# Mutating a minibinder against an HTH luxR-type domain-containing protein

The target was an HTH luxR-type domain-containing protein from Alphaproteobacteria.

Target sequence: MSLEYLSALIAARSLEELWALHTRKMADFGFDRLIYGFTRFRAANSFGDRDDVIVLSNHSPEYVRNFVDKGLYKNAPMVRWAAKHVGTSSWRQVSERLARGELTPEELDVLKFNRGMGVVAGYTISFSEVSVRAKGAIGLTARPGLSQDDVERIWAKHGDVIQLMNDVMHLKVHNLPYAAQRPPLTPRQREVLEWVGDGKTTLDIATILGVTQATVEKHLRLARDALDVETTAQAVLKAWFQNQIFRANTP

Starting binder sequence: MRRRRLRRKFLRFLRRNRDNLGPYYDVFVRLGDYFFSSGDENIGEILYEFLKDFRDFFFSDEDLEELR

Here is the predicted structure of the unmutated complex.
């Protein structure tokens, strides 16, 4: 039941648990292959540098290798749509653009690749973000045998709750620790790095936190050590990447 | 009804924090609407525990204590 699922999603304490719950539930609606991307470092009208994008997917390794690692996503019509818009969109819009001759050669190449991989019908959600530099989106691919007309019927019946489940999943991705082989940053170390990322000086941070500047410098040194980096700029970037999970796989 | 009072309390809490919530305000409102329509008597506790997950991002400890 949807209430029991939302309660379980809210209660999830790891990204692996969250993703396993979400992929299973979306499959119950008929969407058996998901690809989620999120970045805090986008450029205008794009998802920015691939190395700054967190990707979660249960597509095949071959699909992820080509679509993500080899960069086909940069020319995907629905990824381009998500970079410029907020909300939900049917993949029917791609078929309509194709029929009007409005796809570029590069977009056509992605469409052909997707069709060859059985990625033919679905919906895309582009999430609202608090920062203009942030962008998150998810593609929900219908299982084999479902047409785009079938997807429209699913969305007409369940689209509101599907969107809410995805919004909650997206919020949780921001706040859940990634399981790593290294100990995580302490809450204070992470807090200090976040203020540095906002452009605050160590003196500013000392004032904000009610501590000495020497204490802030100690937290920054310990954060660099924990992340195994040499500079505070590297630490800020790598702390953000601690939440990067390329493939969620729960044993 | 106790549930109606709790719902009004929850919505007032969200409205007080609207600027911090930004675009996520509507998500929390919709989530509350979904849970409060369910008739489950534990809704307040479930939502309170969820709000606590975002304590240092969107909400102050003082606001959360007032909601409790």
């Amino acid at each position: 039941m949807s209430l029991e699922y939302l309660s379980a999603l809210i209660a999830a304490r790891s990204l692996e648990e969250l993703w396993a719950l979400h992929t299973r539930k979306m499959a119950d609606f008929g969407f058996d292959r998901l690809i989620y991307g999120f970045t805090r470092f986008r450029a205008a009208n794009s998802f920015g540098d691939r190395d700054d994008v967190i990707v979660l997917s249960n597509h095949s390794p071959e699909y992820v290798r080509n679509f993500v690692d080899k960069g086909l996503y940069k020319n995907a019509p629905m990824v381009r749509w998500a970079a410029k818009h907020v909300g939900t969109s049917s993949w029917r819009q791609v078929s309509e653009r194709l029929a009007r001759g409005e796809l570029t050669p590069e977009e056509l190449d992605v469409l052909k690749f997707n069709r060859g991989m059985g990625v033919v019908a679905g919906y895309t959600i582009s999430f609202s973000e608090v920062s203009v530099r942030a962008k998150g989106a998810i593609g929900l691919t219908a299982r084999p045998g479902l047409s785009q007309d079938d997807v429209e019927r699913i969305w007409a019946k369940h689209g509101d709750v599907i969107q809410l489940m995805n919004d909650v999943m997206h919020l949780k991705v921001h706040n859940l620790p990634y399981a790593a082989q290294r100990p995580p940053l302490t809450p204070r170390q992470r807090e200090v790095l976040e203020w540095v990322g906002d452009g605050k000086t160590t003196l500013d941070i000392a004032t904000i936190l009610g501590v000495t500047q020497a204490t802030v410098e100690k937290h920054l040194r310990l954060a660099r050590d924990a992340l195994d980096v040499e500079t505070t700029a590297q630490a800020v970037l790598k702390a953000w990447f601690q939440n990067q999970i390329f493939r969620a796989n729960t044993p | 009804m106790r549930r109606r009072r709790l719902r009004r309390k929850f919505l007032r809490f969200l409205r007080r924090n609207r600027d911090n919530l930004g675009p996520y305000y509507d998500v929390f409102v919709r989530l509350g609407d979904y849970f409060f329509s369910s008739g489950d008597e534990n809704i307040g506790e479930i939502l309170y525990e969820f709000l606590k997950d975002f304590r240092d991002f969107f909400f102050s400890d003082e606001d959360l204590e007032e909601l409790r």

All structures and binding outcomes described here came from a predictive model, and none was measured.

## Round 1

The binder mutations Y34->L and F57->M were together predicted to be beneficial. On helix 2, tyrosine had rested against target S2, L3, L6 and L164, whereas the smaller leucine only grazed L3 and L6. On helix 3, flexible methionine lay against target H174, replacing phenylalanine's faint contact with N175. Binder Y24 also gained a hydrogen bond to the backbone of target S128. Neither mutation could be credited alone, and both entered the parent sequence.

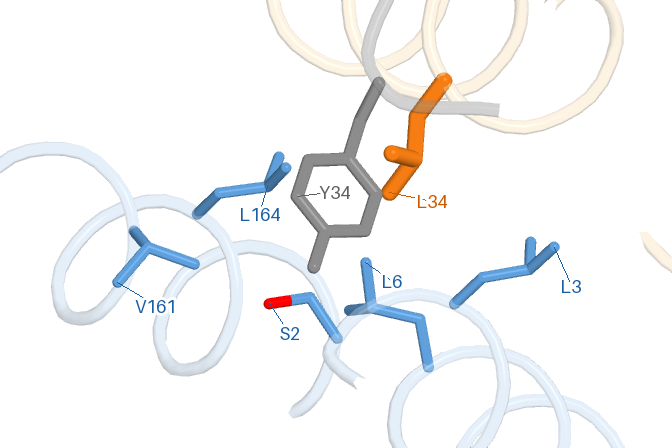
Y34->L beside target S2, L3, L6 and L164, with the old side chain gray, the new one orange and target residues blue. Throughout, dashed lines are the polar contacts of just the one model drawn; only those that persist from model to model count as bonds in the text.

## Round 2

Computed binding fell sharply with L34->F, D53->A and M57->L. In the parent sequence, L34 had brushed target L3 and L6, D53 had formed a salt bridge with target K172, and M57 had met target H174. The variant could not be placed reliably, leaving the cause unresolved, and it was discarded.

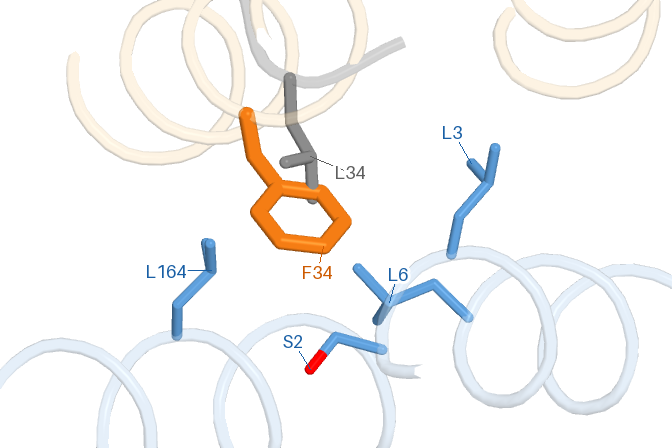
L34->F with target S2, L3, L6 and L164.

## Round 3

The pair P23->M and M57->D was disfavored by the calculation and dropped. The binder's loop proline had nestled against target loop residues S128, E129 and V130, and M57 against target H174. No dependable binding geometry emerged. A looser loop or the new charge at position 57 could have been responsible.

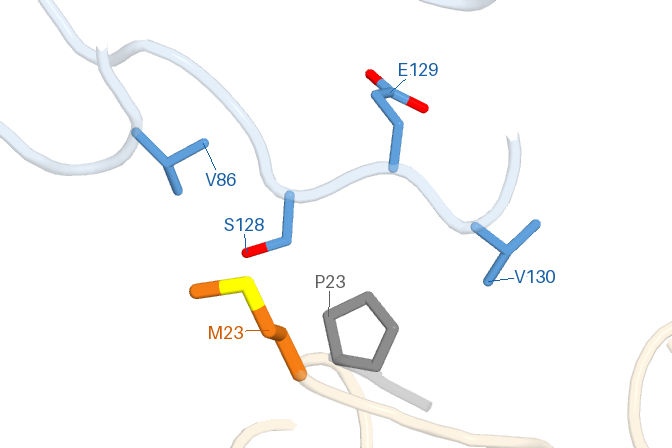
P23->M near target S128, E129 and V130.

## Round 4

R30->M, on helix 2, was predicted to be harmful. Both side chains lay against target L164, but only arginine donated a hydrogen bond to the backbone of target D160. Methionine apparently replaced arginine's hydrocarbon stem without making up for its polar tip, so R30 stayed.

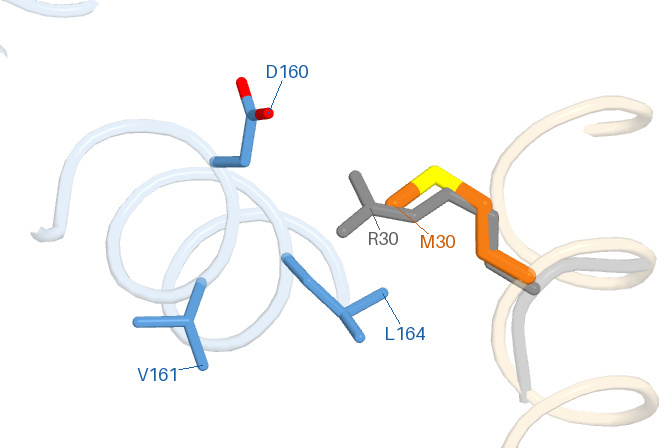
R30->M beside target D160, V161 and L164.

## Round 5

For D53->A alone, the predicted effect was negative. The salt bridge to target K172 gave way to a hydrogen bond from the alanine backbone to target N175. Binder M57 also reached N175, but binder F35 lost target L6 and I10. The cost may therefore have extended beyond the mutated site. The parent sequence was retained.

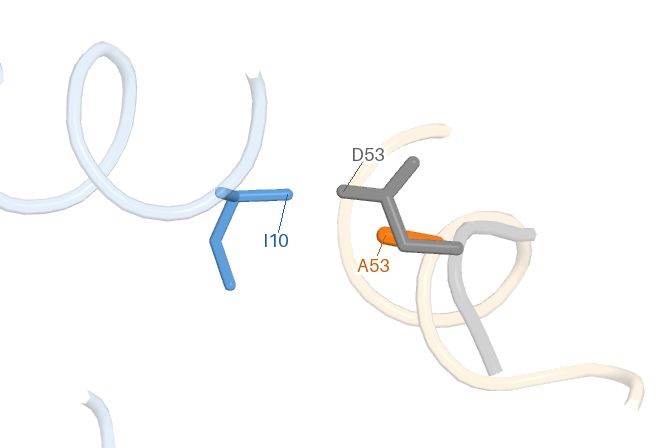
D53->A near target I10, with the old binder superimposed on the new pose.

## Round 6

Combining Y24->R with F35->D lowered computed binding, and neither was kept. Y24 had hydrogen-bonded to target E129, H174 and the S128 backbone while touching V130 and L171. F35 had covered target L3, L6 and I10. The variant had no trustworthy placement, but charged groups would plausibly suit these nonpolar neighbors less well than aromatic rings.

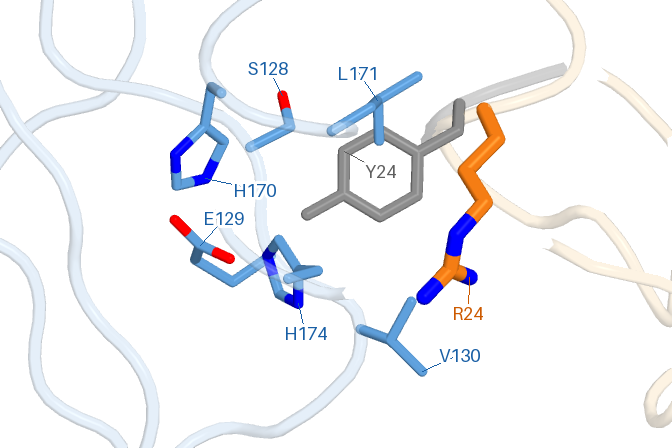
Y24->R among target S128, E129, V130, L171 and H174.

## Round 7

The calculation favored G44->Q, which joined the parent sequence. Neither residue at this helix 3 position made a lasting target contact. Nearby, binder I43 and I46 gained target L3 and S7, respectively, while binder D53 lost its salt bridge to target K172 and M57 left target H174. Glutamine has a higher helix propensity than glycine, so a steadier helix was one possible explanation.

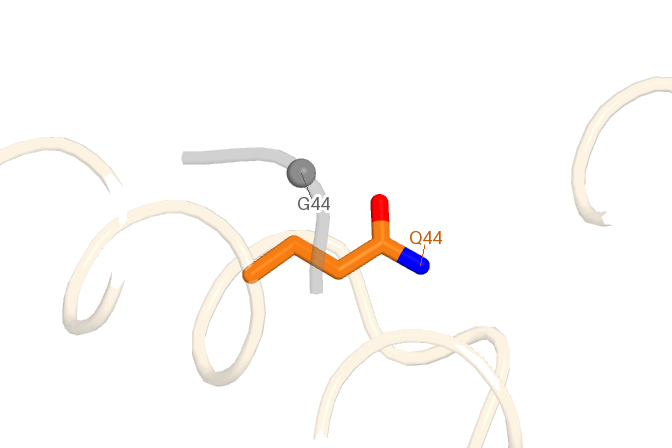
G44->Q, with no target residue close enough to show.

## Round 8

On the new parent sequence, D53->A was again predicted to be deleterious and was rejected. Aspartate had only skimmed target K172 and N175, so a broken salt bridge could not explain this result. The alanine backbone bonded to N175, and the binder shifted, bringing its M57 onto target H174 and N175. Binder L31 and F35 lost target I10, and binder I43 lost target L3. As in round 5, poorer hydrophobic packing elsewhere may have been the cost.

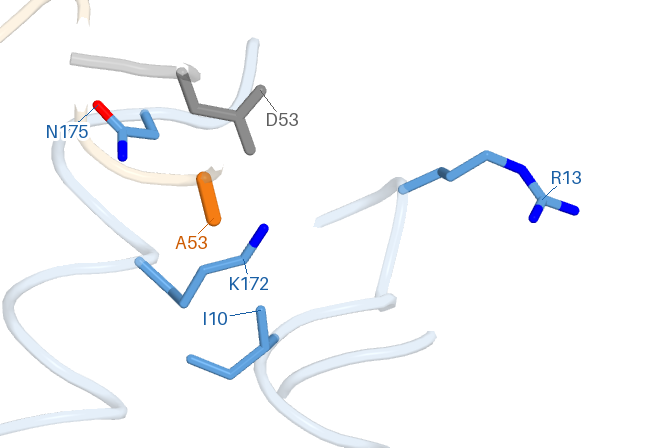
D53->A with target I10, R13, K172 and N175.

## Round 9

F50->Y, on helix 3, had a negative predicted effect. Phenylalanine had spanned target I10, L171 and K172, but tyrosine kept only I10. Although binder D53 regained its salt bridge to K172, the added hydroxyl probably fitted poorly into this largely nonpolar site. F50 was retained.

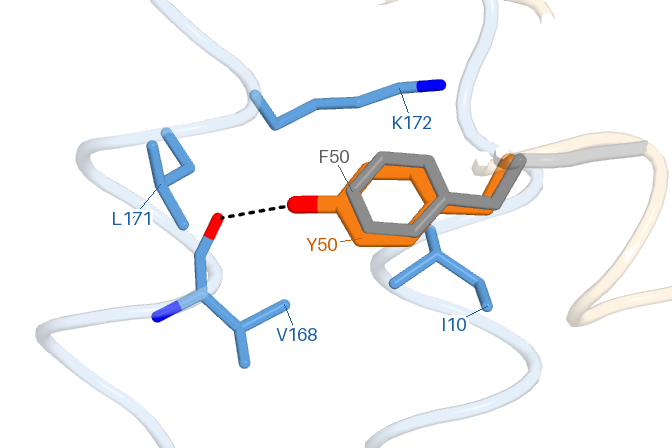
F50->Y among target I10, V168, L171 and K172.

## Round 10

With Y24->R alone, computed binding went down, so tyrosine stayed. It had hydrogen-bonded to target E129 and H174 and leaned on V130 and L171. Arginine made a salt bridge with E129 and kept L171 but lost the other two, while binder D53 paired with target K172. Charge pairing seemed a poor substitute for a ring offering both packing and hydrogen bonds.

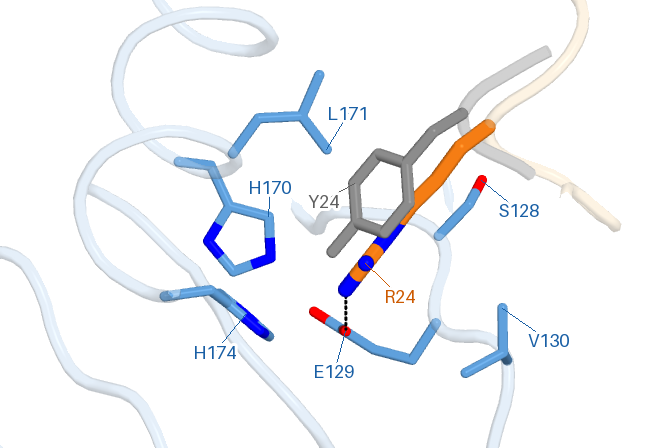
Y24->R beside target E129, V130, L171 and H174.

## Round 11

P23->L together with F35->Q was strongly disfavored by the calculation and set aside. P23 had fitted against target S128, E129 and V130, and F35 against target L3, L6, S7 and I10. No reliable complex was obtained. Losing proline's rigidity, putting an amide on a mostly hydrophobic patch, or both might have accounted for the drop.

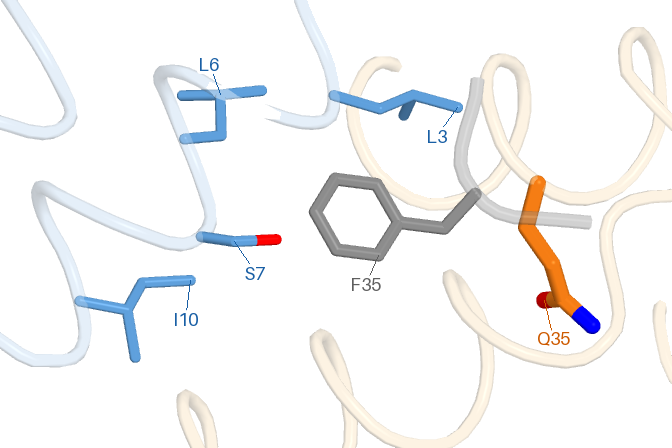
F35->Q facing target L3, L6, S7 and I10.

## Round 12

The set P23->V, V27->Y, I46->A and M57->D was predicted to be very harmful. P23 had contacted the target loop, V27 target D167, and I46 target S7 and I10, while M57 had no stable partner. With the variant's placement uncertain, crowding by tyrosine and lost packing elsewhere remained conjectures. The parent sequence stood.

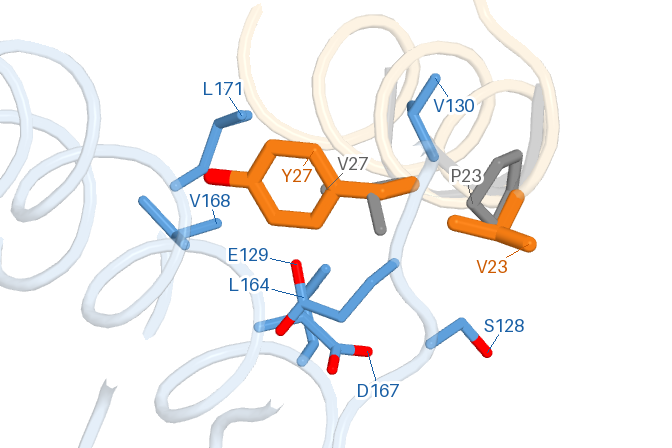
V27->Y and P23->V near target S128, E129, V130 and D167, with the variant overlaid on the earlier design's pose.

## Round 13

A large fall in computed binding followed L31->Y and F50->I, and both were discarded. L31 had sat against target I10 and V168, and F50 against target I10, L171 and K172. The model gave no dependable arrangement, but enlarging one side chain while shrinking the other may have spoiled their joint fit around I10.

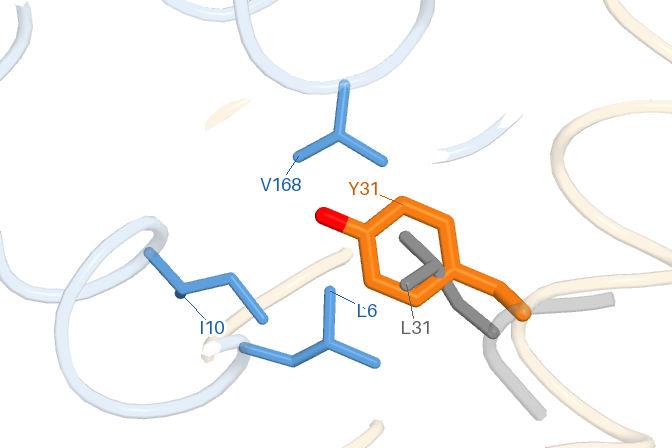
L31->Y with target L6, I10 and V168.

## Round 14

The calculation disfavored D53->V, leaving the parent sequence unchanged. Valine settled on target I10 in place of aspartate's glancing contacts with K172 and N175. The binder moved, gaining a salt bridge from R30 to target D167 and contact between M57 and target N175. However, hydrogen bonds from Y24 to target E129 and from R30 to the target D160 backbone disappeared, and binder L31 left I10. These helix 2 losses apparently outweighed the gains.

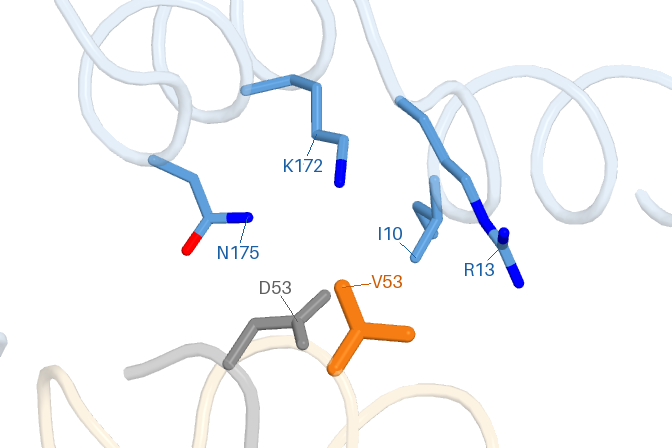
D53->V beside target I10, R13, K172 and N175.

## Round 15

Together, V27->L, F35->S, I46->L and F50->W were predicted to be deleterious, and none was adopted. L27 added target L171 to its D167 contact, and W50 kept phenylalanine's partners while adding target V168 and a hydrogen bond to N175. In contrast, S35 gave up target L3, L6, S7 and I10, and L46 held S7 but lost I10. The binder also shifted, separating R30 from target D160 and L31 from target I10. Removing the F35 ring was a plausible cause, though it was not isolated.

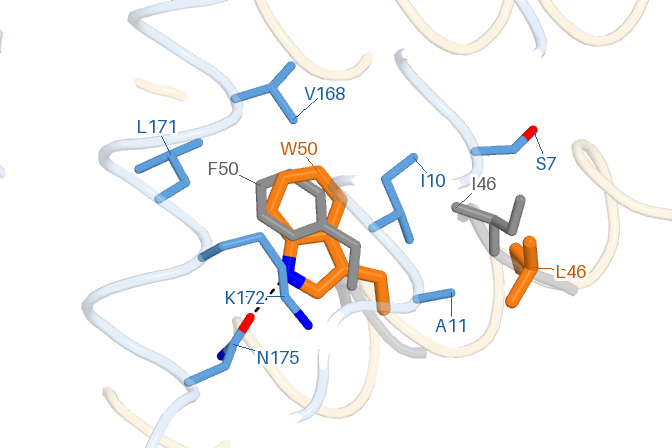
F50->W and I46->L near target S7, I10, V168 and N175, with the old binder superimposed on the new pose.

## Round 16

Computed binding went up with F13->I, which was carried forward. Neither side chain at this helix 1 position consistently touched the target. Binder L31 gained target L6 and D53 recovered its salt bridge to target K172, while binder I43 and I46 lost target L3 and S7. These exchanges did not clearly explain the result, and altered packing within the binder may have contributed.

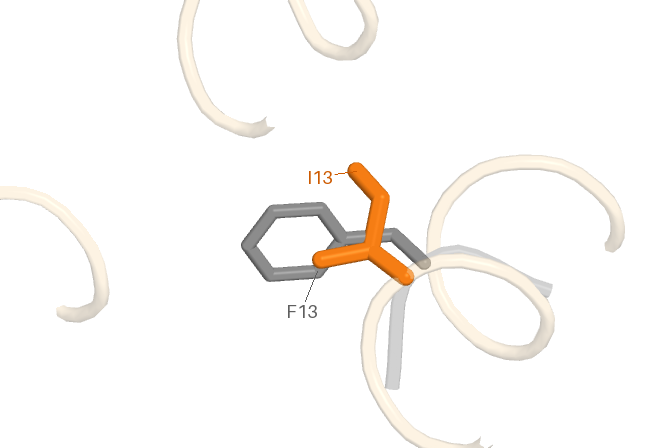
F13->I, with no target residue near enough to draw.

## Round 17

The predicted effect of F28->W, E49->N, L51->V and D53->A was positive, and all entered the parent sequence. W28 only grazed target L171, where phenylalanine had fitted closely. Position 49 traded a faint contact with target R13 for one with I10, and position 51 stayed off the interface. A53 lay against target I10, replacing aspartate's salt bridges to R13 and K172.

Elsewhere, binder Y24 bonded to the target S128 backbone, L31 moved from target L6 to L164, D40 reached target L3, and F35 lost target L6 and I10. Since D53->A alone had twice been disfavored, its effect probably depended on the surrounding sequence, or its companions outweighed its cost.

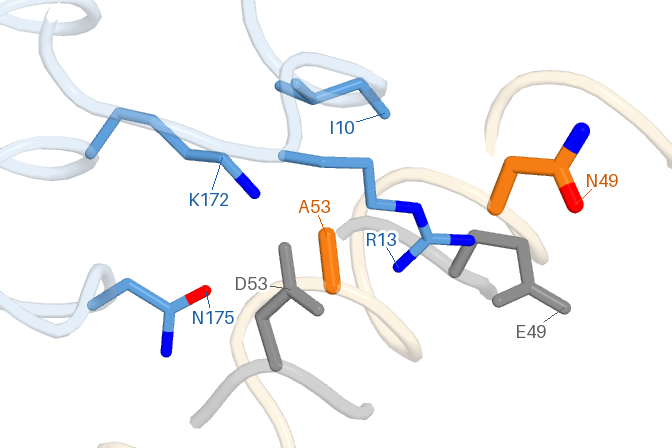
D53->A and E49->N with target I10, R13, K172 and N175.

## Round 18

R5->E, V29->I and L47->V, one on each helix, were jointly predicted to be helpful and were kept. None of these positions held a persistent target contact before or after. Binder L34 gained target S2 and binder D40 lost target L3, which offered little explanation. Changes in overall charge or internal packing were both possibilities.

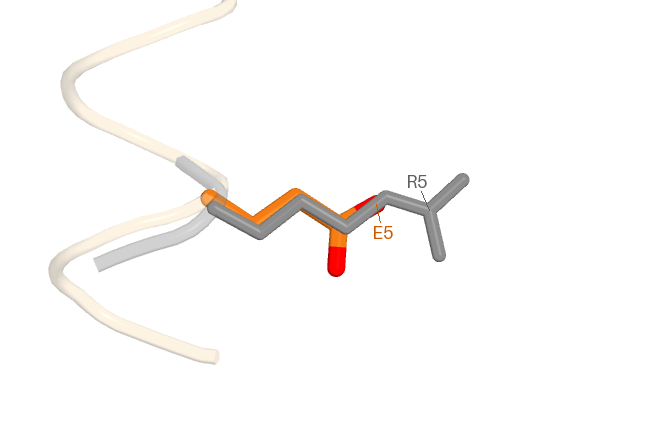
R5->E, with no target residue within drawing range.

## The final design and what the predictions favored

The round 18 design was the best overall, with a confidently modelled interface and computed binding far above that of the start.

Final binder sequence: MRRRELRRKFLRILRRNRDNLGPYYDVWIRLGDLFFSSGDENIQEIVYNFVKAFRDMFFSDEDLEELR

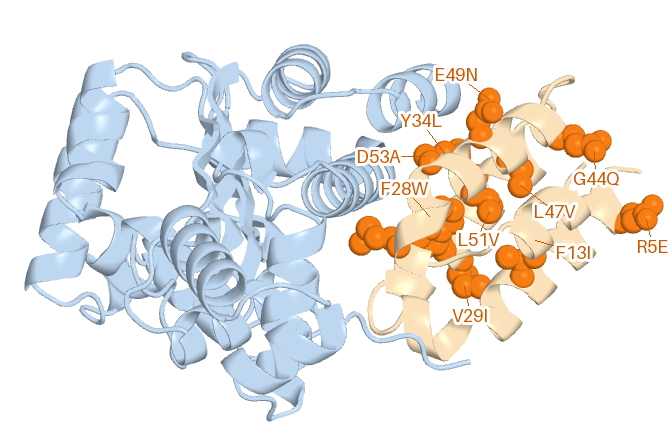
The whole final complex, with the target pale blue, the binder pale orange and side chains that differ from the start as orange spheres.

The predictions favored a mostly hydrophobic binder face with a few polar anchors. Rigid P23 and aromatic, hydrogen-bonding Y24 met the target loop around E129 and V130. Along binder helix 2, compact V27 touched target D167, and R30 combined a salt bridge to D167 with packing against Q163 and L164. Nonpolar binder L31 covered target L164 and V168, while L34 and F35 met target L3.

On binder helix 3, the rings of F50, F54 and F58 together covered a target surface including L6, I10, L171 and K172, and flexible M57 lay against target H174 and N175. Small A53 was favored only in combination with other mutations. Positions away from the interface also mattered, as binder Q44 and I13 each raised computed binding.

The predictions argued against trading binder Y24 for arginine, removing the polar tip of R30, adding a hydroxyl to F50, or replacing D53 with alanine or valine in isolation. Less certainly, because the mutations came in groups, they disfavored replacing P23, placing tyrosine at 27 or 31, putting polar residues at 35, and introducing aspartate at 57.